Researcher: The binder covers a patch of short strands and arginine-bearing loops on an ASCH domain-containing protein from Terriglobales.

The target sequence is: MGLYNFQKRFVPDILAGRKRHTIRAERAHPDVPGNTLHLYTGLRQKGAKLLMRVCCTKVENIRISLNGVITVDDIALSNDECEQLARRDGFLGRRSFMAFWKGRLPFEGHIIHWKFEGKQ

The starting minibinder, 71 residues long, is: QLSPAELTSIMYSLKDSPNGAVARAVRKFMDKAKKNGILNEDNDEVDDEELEELLQAFEQLLRRLGILEQQ

Backbone model:
């Protein structure tokens, strides 16, 4: 089951369709385009619930180096691209995004995208 | 047959169960998961695959405790 748990701070952006991807470590059973993703919140706390089921549309590789260089599909992102990625991922910007990743670097994984269909 | 959200809700309810044997068993299960890093909130948005396996194991605990029907 393509299970994805989200911090509650991201829930409004997910439900509104502003956040349409997530960055995750490599899985033993990775999702691919066409797979259904099950988006939850609260699975490690009280108040767990299903947010929605969505269709995966794209999976990109991502690496984040110890020095904070972000590489997507083997191409290093510009400063503007890092800001855009951070905001799309539900952060205020690059600074807050990198604060989240500090202590988790170096990181290698995937950007998993989905289609927002609203109430369907 | 229980959803991940249902299992999580049951886990957090039963850790404080008035049935002391049930509460102790559930807290021991959760403490082991926390020691192994699976229930740490720091893993939200990074790695959830082990979480699904944990919840399946919790469902089996509920069957052993007699809370769910054996199958």

How do they meet?

Modeller: The binder's first helix lies against target Y40, L43 and A48. An acidic loop and the start of its third helix face target N5, R24 and R44. All structures and verdicts on binding here come from computation, not experiment. Each candidate is compared with the parent, the best design so far.

Researcher: What does L39K do?

Modeller: It comes out behind in the prediction. Leucine and lysine alike only graze target R44, but binder I38 loses its backbone hydrogen bond to that arginine, and binder D48 its salt bridge. A nearby positive charge may be unwelcome.

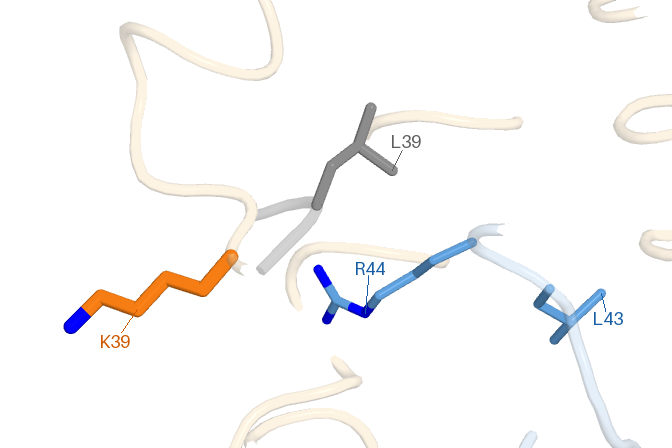
L39K beside target L43 and R44, with the old side chain gray, the new one orange and target residues blue. Throughout, dashed lines are the polar contacts of just the one model drawn; only those that persist from model to model count as bonds in the text.

Researcher: And N43E/E45Y?

Modeller: Predicted affinity holds steady. Binder position 43 loses its faint touch on target R44. Y45 rests on target R104, giving up the glutamate's salt bridge to R24 and packing around F6. The loop seems able to settle in different ways.

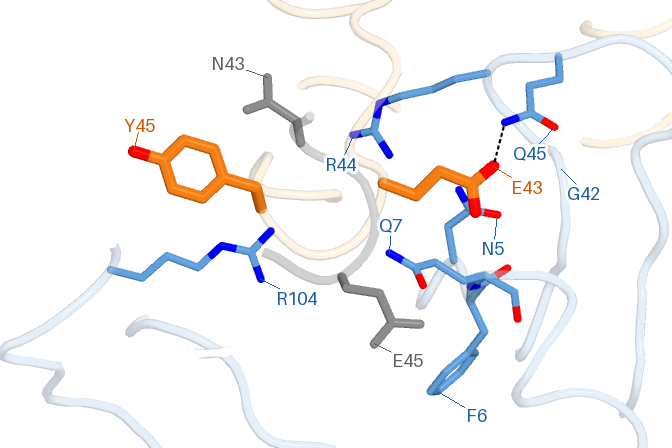
N43E/E45Y near target F6, R44 and R104, with the old binder overlaid on the new pose.

Researcher: How about D47E/D48N/E49A?

Modeller: Predicted affinity falls sharply, and no reliable binding arrangement emerges. In the parent, D47's backbone bonds to target R44, D48 pairs with R24 and R44, and E49 bonds to the backbone of A28 and H29. Removing negative charge here plausibly hurts, though no single mutation can be blamed.

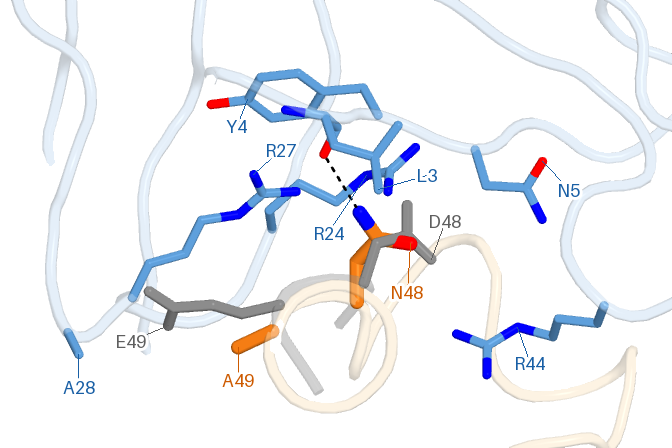
D48N and E49A among target N5, R24, A28 and R44.

Researcher: What about E41L/D42Q?

Modeller: The prediction is essentially unchanged. L41 trades a hydrogen bond to target Q45 for packing against R44. Q42 keeps the bond to target R104, which uses the binder's backbone and so needs no particular side chain.

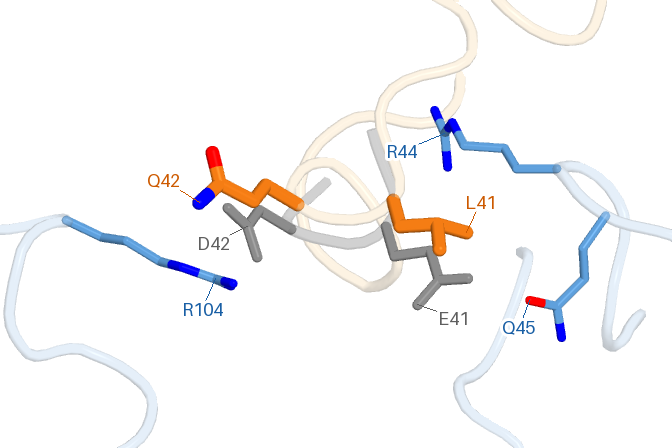
E41L/D42Q with target R44, Q45 and R104.

Researcher: And D42G/D44Q?

Modeller: This candidate is level with the parent in the prediction. G42 lets go of target R104, while Q44 lies against F100 instead of bonding to N5, Q45 and R44. The contacts don't explain why those losses cost so little.

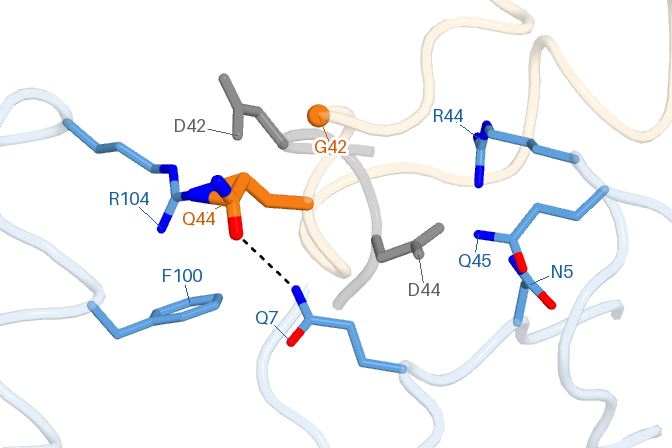
D42G/D44Q near target N5, R44, F100 and R104.

Researcher: What happens with T8S?

Modeller: Predicted affinity rises, making this the new parent. Threonine in the first helix sat against target L43 and A48. Serine still touches L43 and adds a hydrogen bond to its backbone, perhaps because the hydroxyl orients more freely without the methyl group. Binder E45 also gains a backbone bond with target N5.

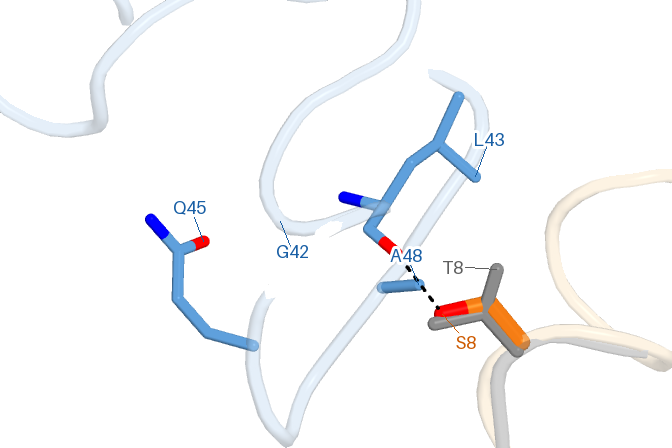
T8S beside target L43 and A48.

Researcher: And S8Y?

Modeller: It comes out far behind in the prediction, with no dependable pose. Tyrosine's ring is probably too large for the space where serine bonded to target L43.

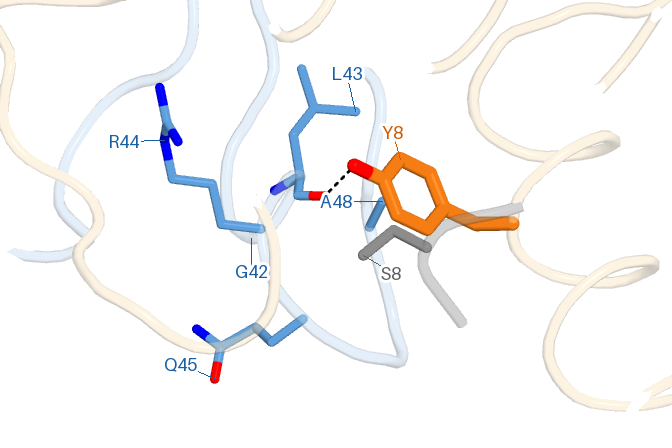
S8Y beside target G42, L43 and A48.

Researcher: What does N43S do?

Modeller: Predicted affinity barely moves. Either side chain merely brushes target R44. Binder E45 loses its bonds to target N5 and K19 and settles against Q7, without evident cost.

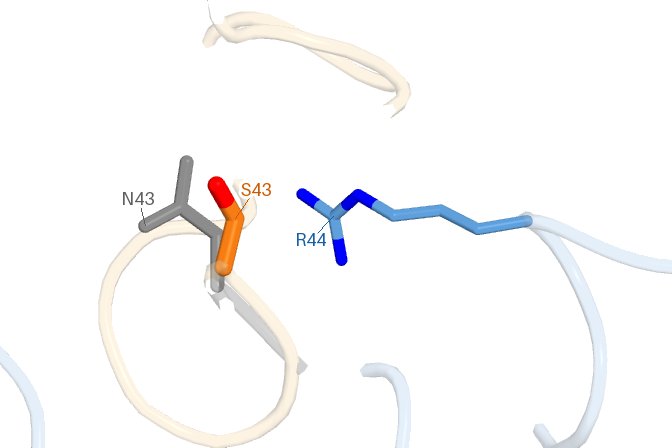
N43S beside target R44.

Researcher: How does Y12L/E41K/E49V fare?

Modeller: There is a steep fall in predicted affinity. L12 touches target Q45 but lacks tyrosine's packing and hydrogen bond at R44. K41 makes no lasting contact, and V49 lies against target A25 and R27 without the bonds to A28 and H29. The lost bonds and more positive charge could all contribute.

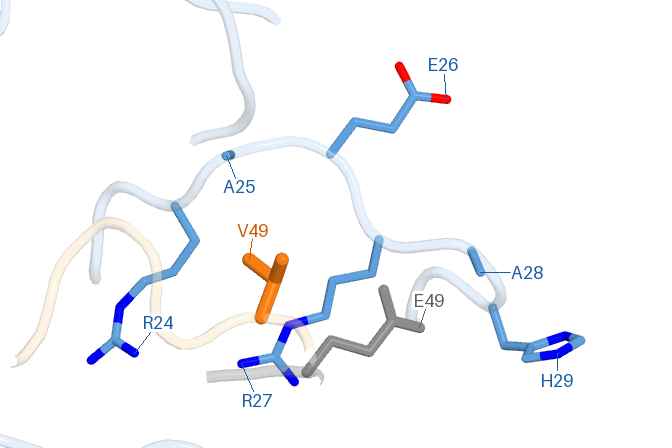
E49V near target A25, R27, A28 and H29.

Researcher: And P4L?

Modeller: The prediction is a tie. Leucine keeps proline's packing against target M1 and Y40 but loses L3, which binder L51 now touches. Either nonpolar residue seems to suit this spot.

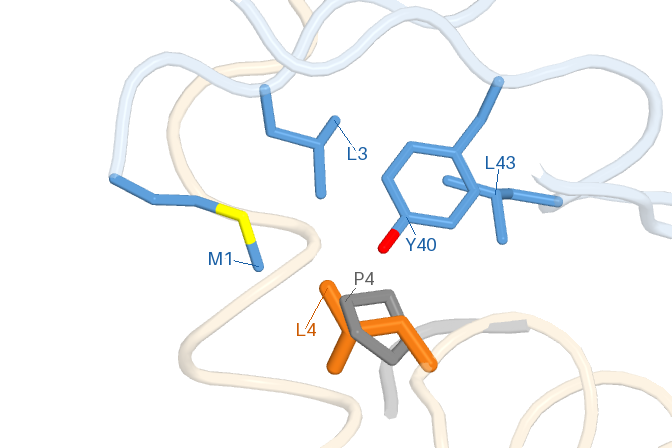
P4L with target M1, L3, Y40 and L43.

Researcher: What about S8G?

Modeller: Predicted affinity falls a long way. Glycine loses both the packing and the hydrogen bond at target L43, and may also loosen the helix. Together with the threonine and tyrosine results, this suggests a site suited to a small hydroxyl-bearing side chain.

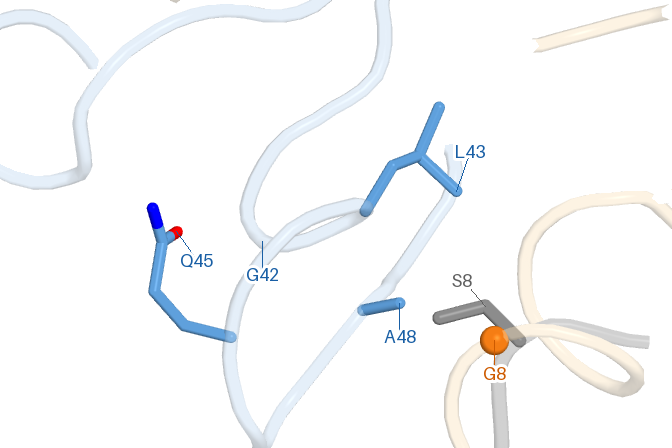
S8G beside target L43 and A48.

Researcher: How about A21V/E45D?

Modeller: The pair comes out ahead in the prediction and is carried forward. Position 21, in the second helix, makes no sustained target contact either way. The shorter D45 keeps the bonds to target N5 and Q7 and switches its salt bridge from K19 to R24. That may help, but an indirect effect of V21 can't be excluded.

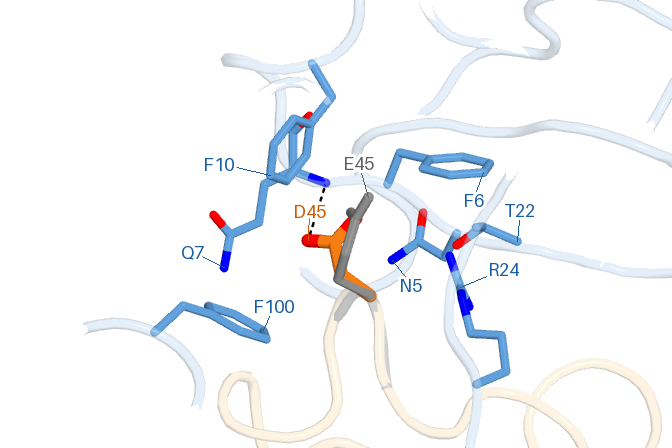
E45D among target N5, F6, Q7 and R24.

Researcher: And D44N/D48E/E49N?

Modeller: This candidate lands far behind in the prediction. N44 leaves target N5 and R44 for R104. E48 pairs with target R24 and R27 instead of R24 and R44, while N49 keeps the bond to A28 but loses H29. A weaker hold on target R44 is one possible cause.

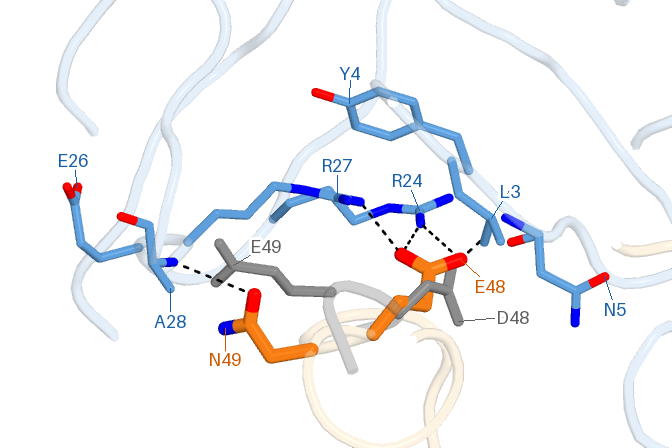
D48E and E49N near target N5, R24, R27 and A28.

Researcher: What does I10A/V46G/I67V do?

Modeller: It raises predicted affinity and becomes the parent. Binder positions 10 and 67 stay clear of the target. V46 had bonded to target A25 and nestled against F100, W101 and R104, whereas G46 offers its backbone to R44. Glycine's flexibility may let the loop refold around that arginine, although its share of the gain is not isolated.

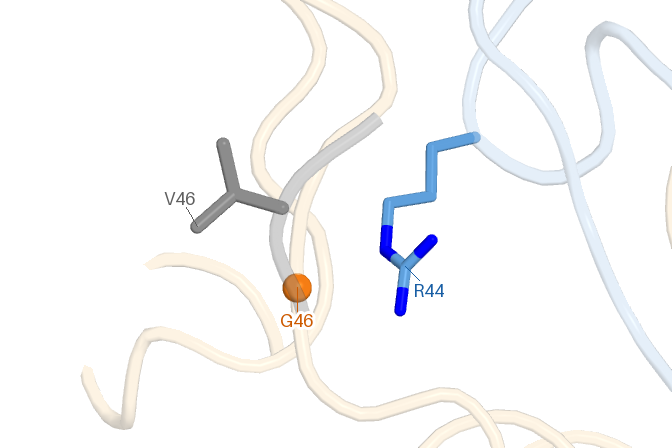
V46G beside target R44, with the old binder overlaid on the new pose.

Researcher: And I38V/N40L?

Modeller: Predicted affinity falls. V38 keeps the backbone bond to target R44, and L40 skims it just as asparagine did. Further along the loop, binder E41, N43 and D44 lose backbone bonds to target Q45, Q7 and N5, respectively, so the cost may lie in the loop's shape.

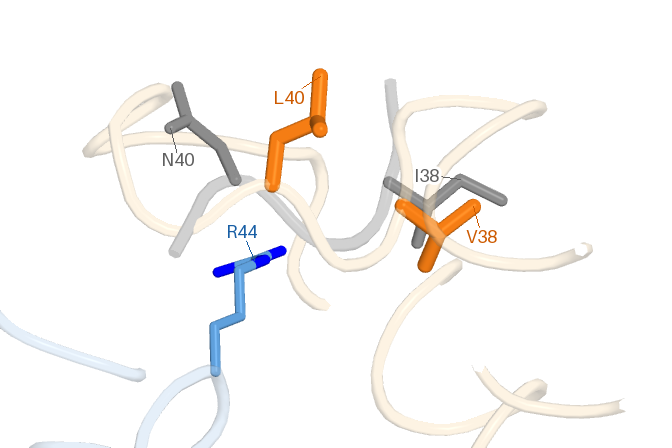
I38V/N40L beside target R44.

Researcher: What about D42T/D48L?

Modeller: The prediction puts it far behind. Position 42 hardly reaches target Q45 in either form. L48 still lies against target Y4 and N5, but cannot form aspartate's hydrogen bond to N5 or its salt bridges to R24 and R44. That makes it the likelier cause.

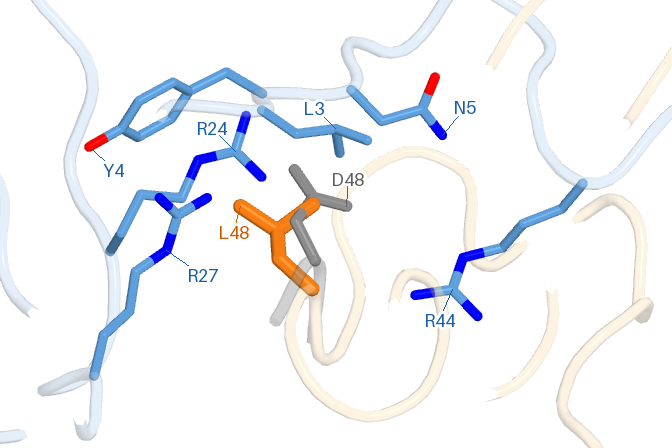
D48L among target Y4, N5, R24 and R44.

Researcher: How does D47P/E52A fare?

Modeller: It comes out behind in the prediction. P47 preserves the backbone bond to target R44, but A52 loses glutamate's bond to M1 and packing against M1 and L3. Binder Y12 also loses its hold on R44. Either the shortened side chain or a stiffer loop could be responsible.

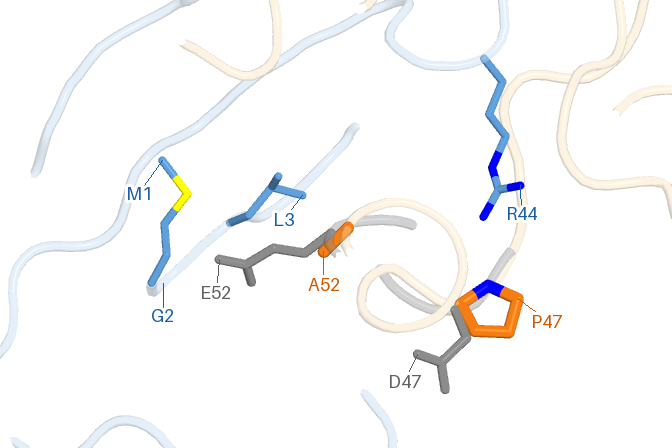
D47P/E52A with target M1, L3 and R44.

Researcher: And D48E alone?

Modeller: Predicted affinity falls. Glutamate retains the charge and the bonds to target N5 and R24, but again pairs with R27 in place of R44. Binder N43 and D44 also lose backbone bonds to the target. Length appears to matter here as well as charge.

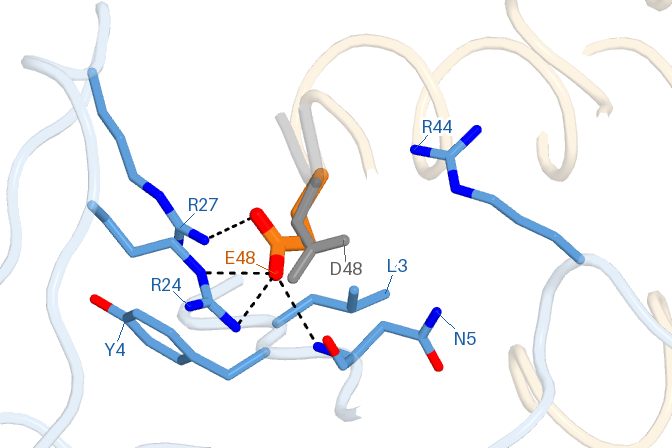
D48E among target N5, R24, R27 and R44.

Researcher: What happens with Y12F/D44L?

Modeller: It ends up behind the parent in the prediction. F12 keeps the packing along target R44, Q45 and K46, but has no hydroxyl to bond with R44's backbone. L44 moves to target R104, abandoning aspartate's hydrogen bonds to N5, G42 and R44. Either loss could matter.

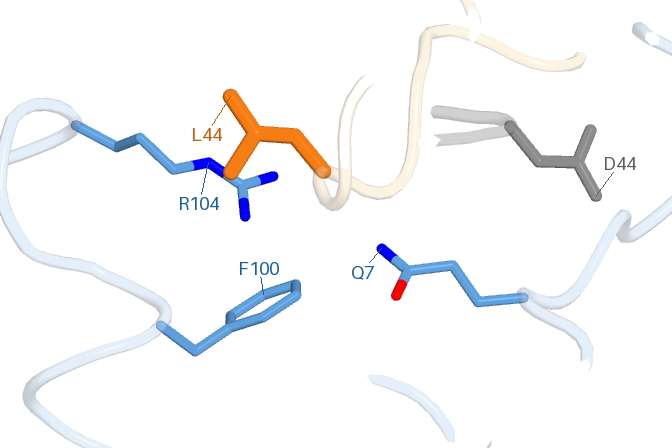
D44L near target Q7, F100 and R104, with the old binder overlaid on the new pose.

Researcher: Which design is best overall?

Modeller: The one combining T8S, A21V/E45D and I10A/V46G/I67V. It comes out far ahead of the start in the prediction, with a confidently modelled interface.

Its sequence is: QLSPAELSSAMYSLKDSPNGVVARAVRKFMDKAKKNGILNEDNDDGDDEELEELLQAFEQLLRRLGVLEQQ

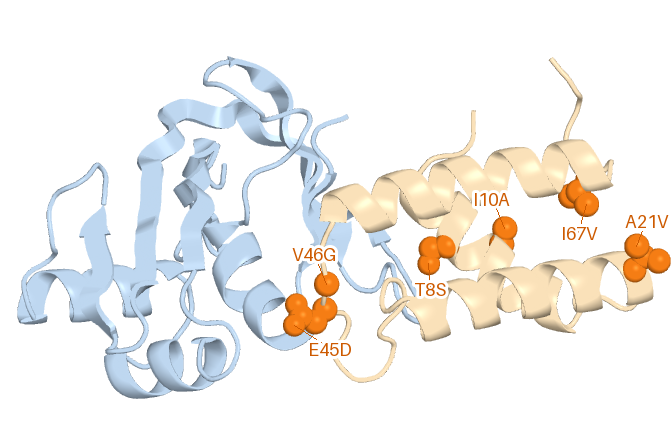
The final complex, with the target pale blue, the binder pale orange and side chains that differ from the start as orange spheres.

Researcher: So what does this target want from a binder?

Modeller: The predictions most clearly favor serine at binder position 8, bonding to the backbone of target L43, and aspartate at 48, joining target N5, R24 and R44. Both were tested by single mutations.

Evidence from combined mutations supports Y12 against target R44, E49 against A28 and H29, and E52 against M1. The favored loop carries D45 and G46 and surrounds target R44 with backbone hydrogen bonds. D44 bonds extensively in that arrangement, although an earlier parent tolerated glutamine there. Position 4 accepts proline or leucine, and positions 41 to 43 tolerated several substitutions in earlier parents.

The predictions argue against a bulky or absent side chain at 8, a longer or uncharged one at 48, and lysine at 39 beside target R44.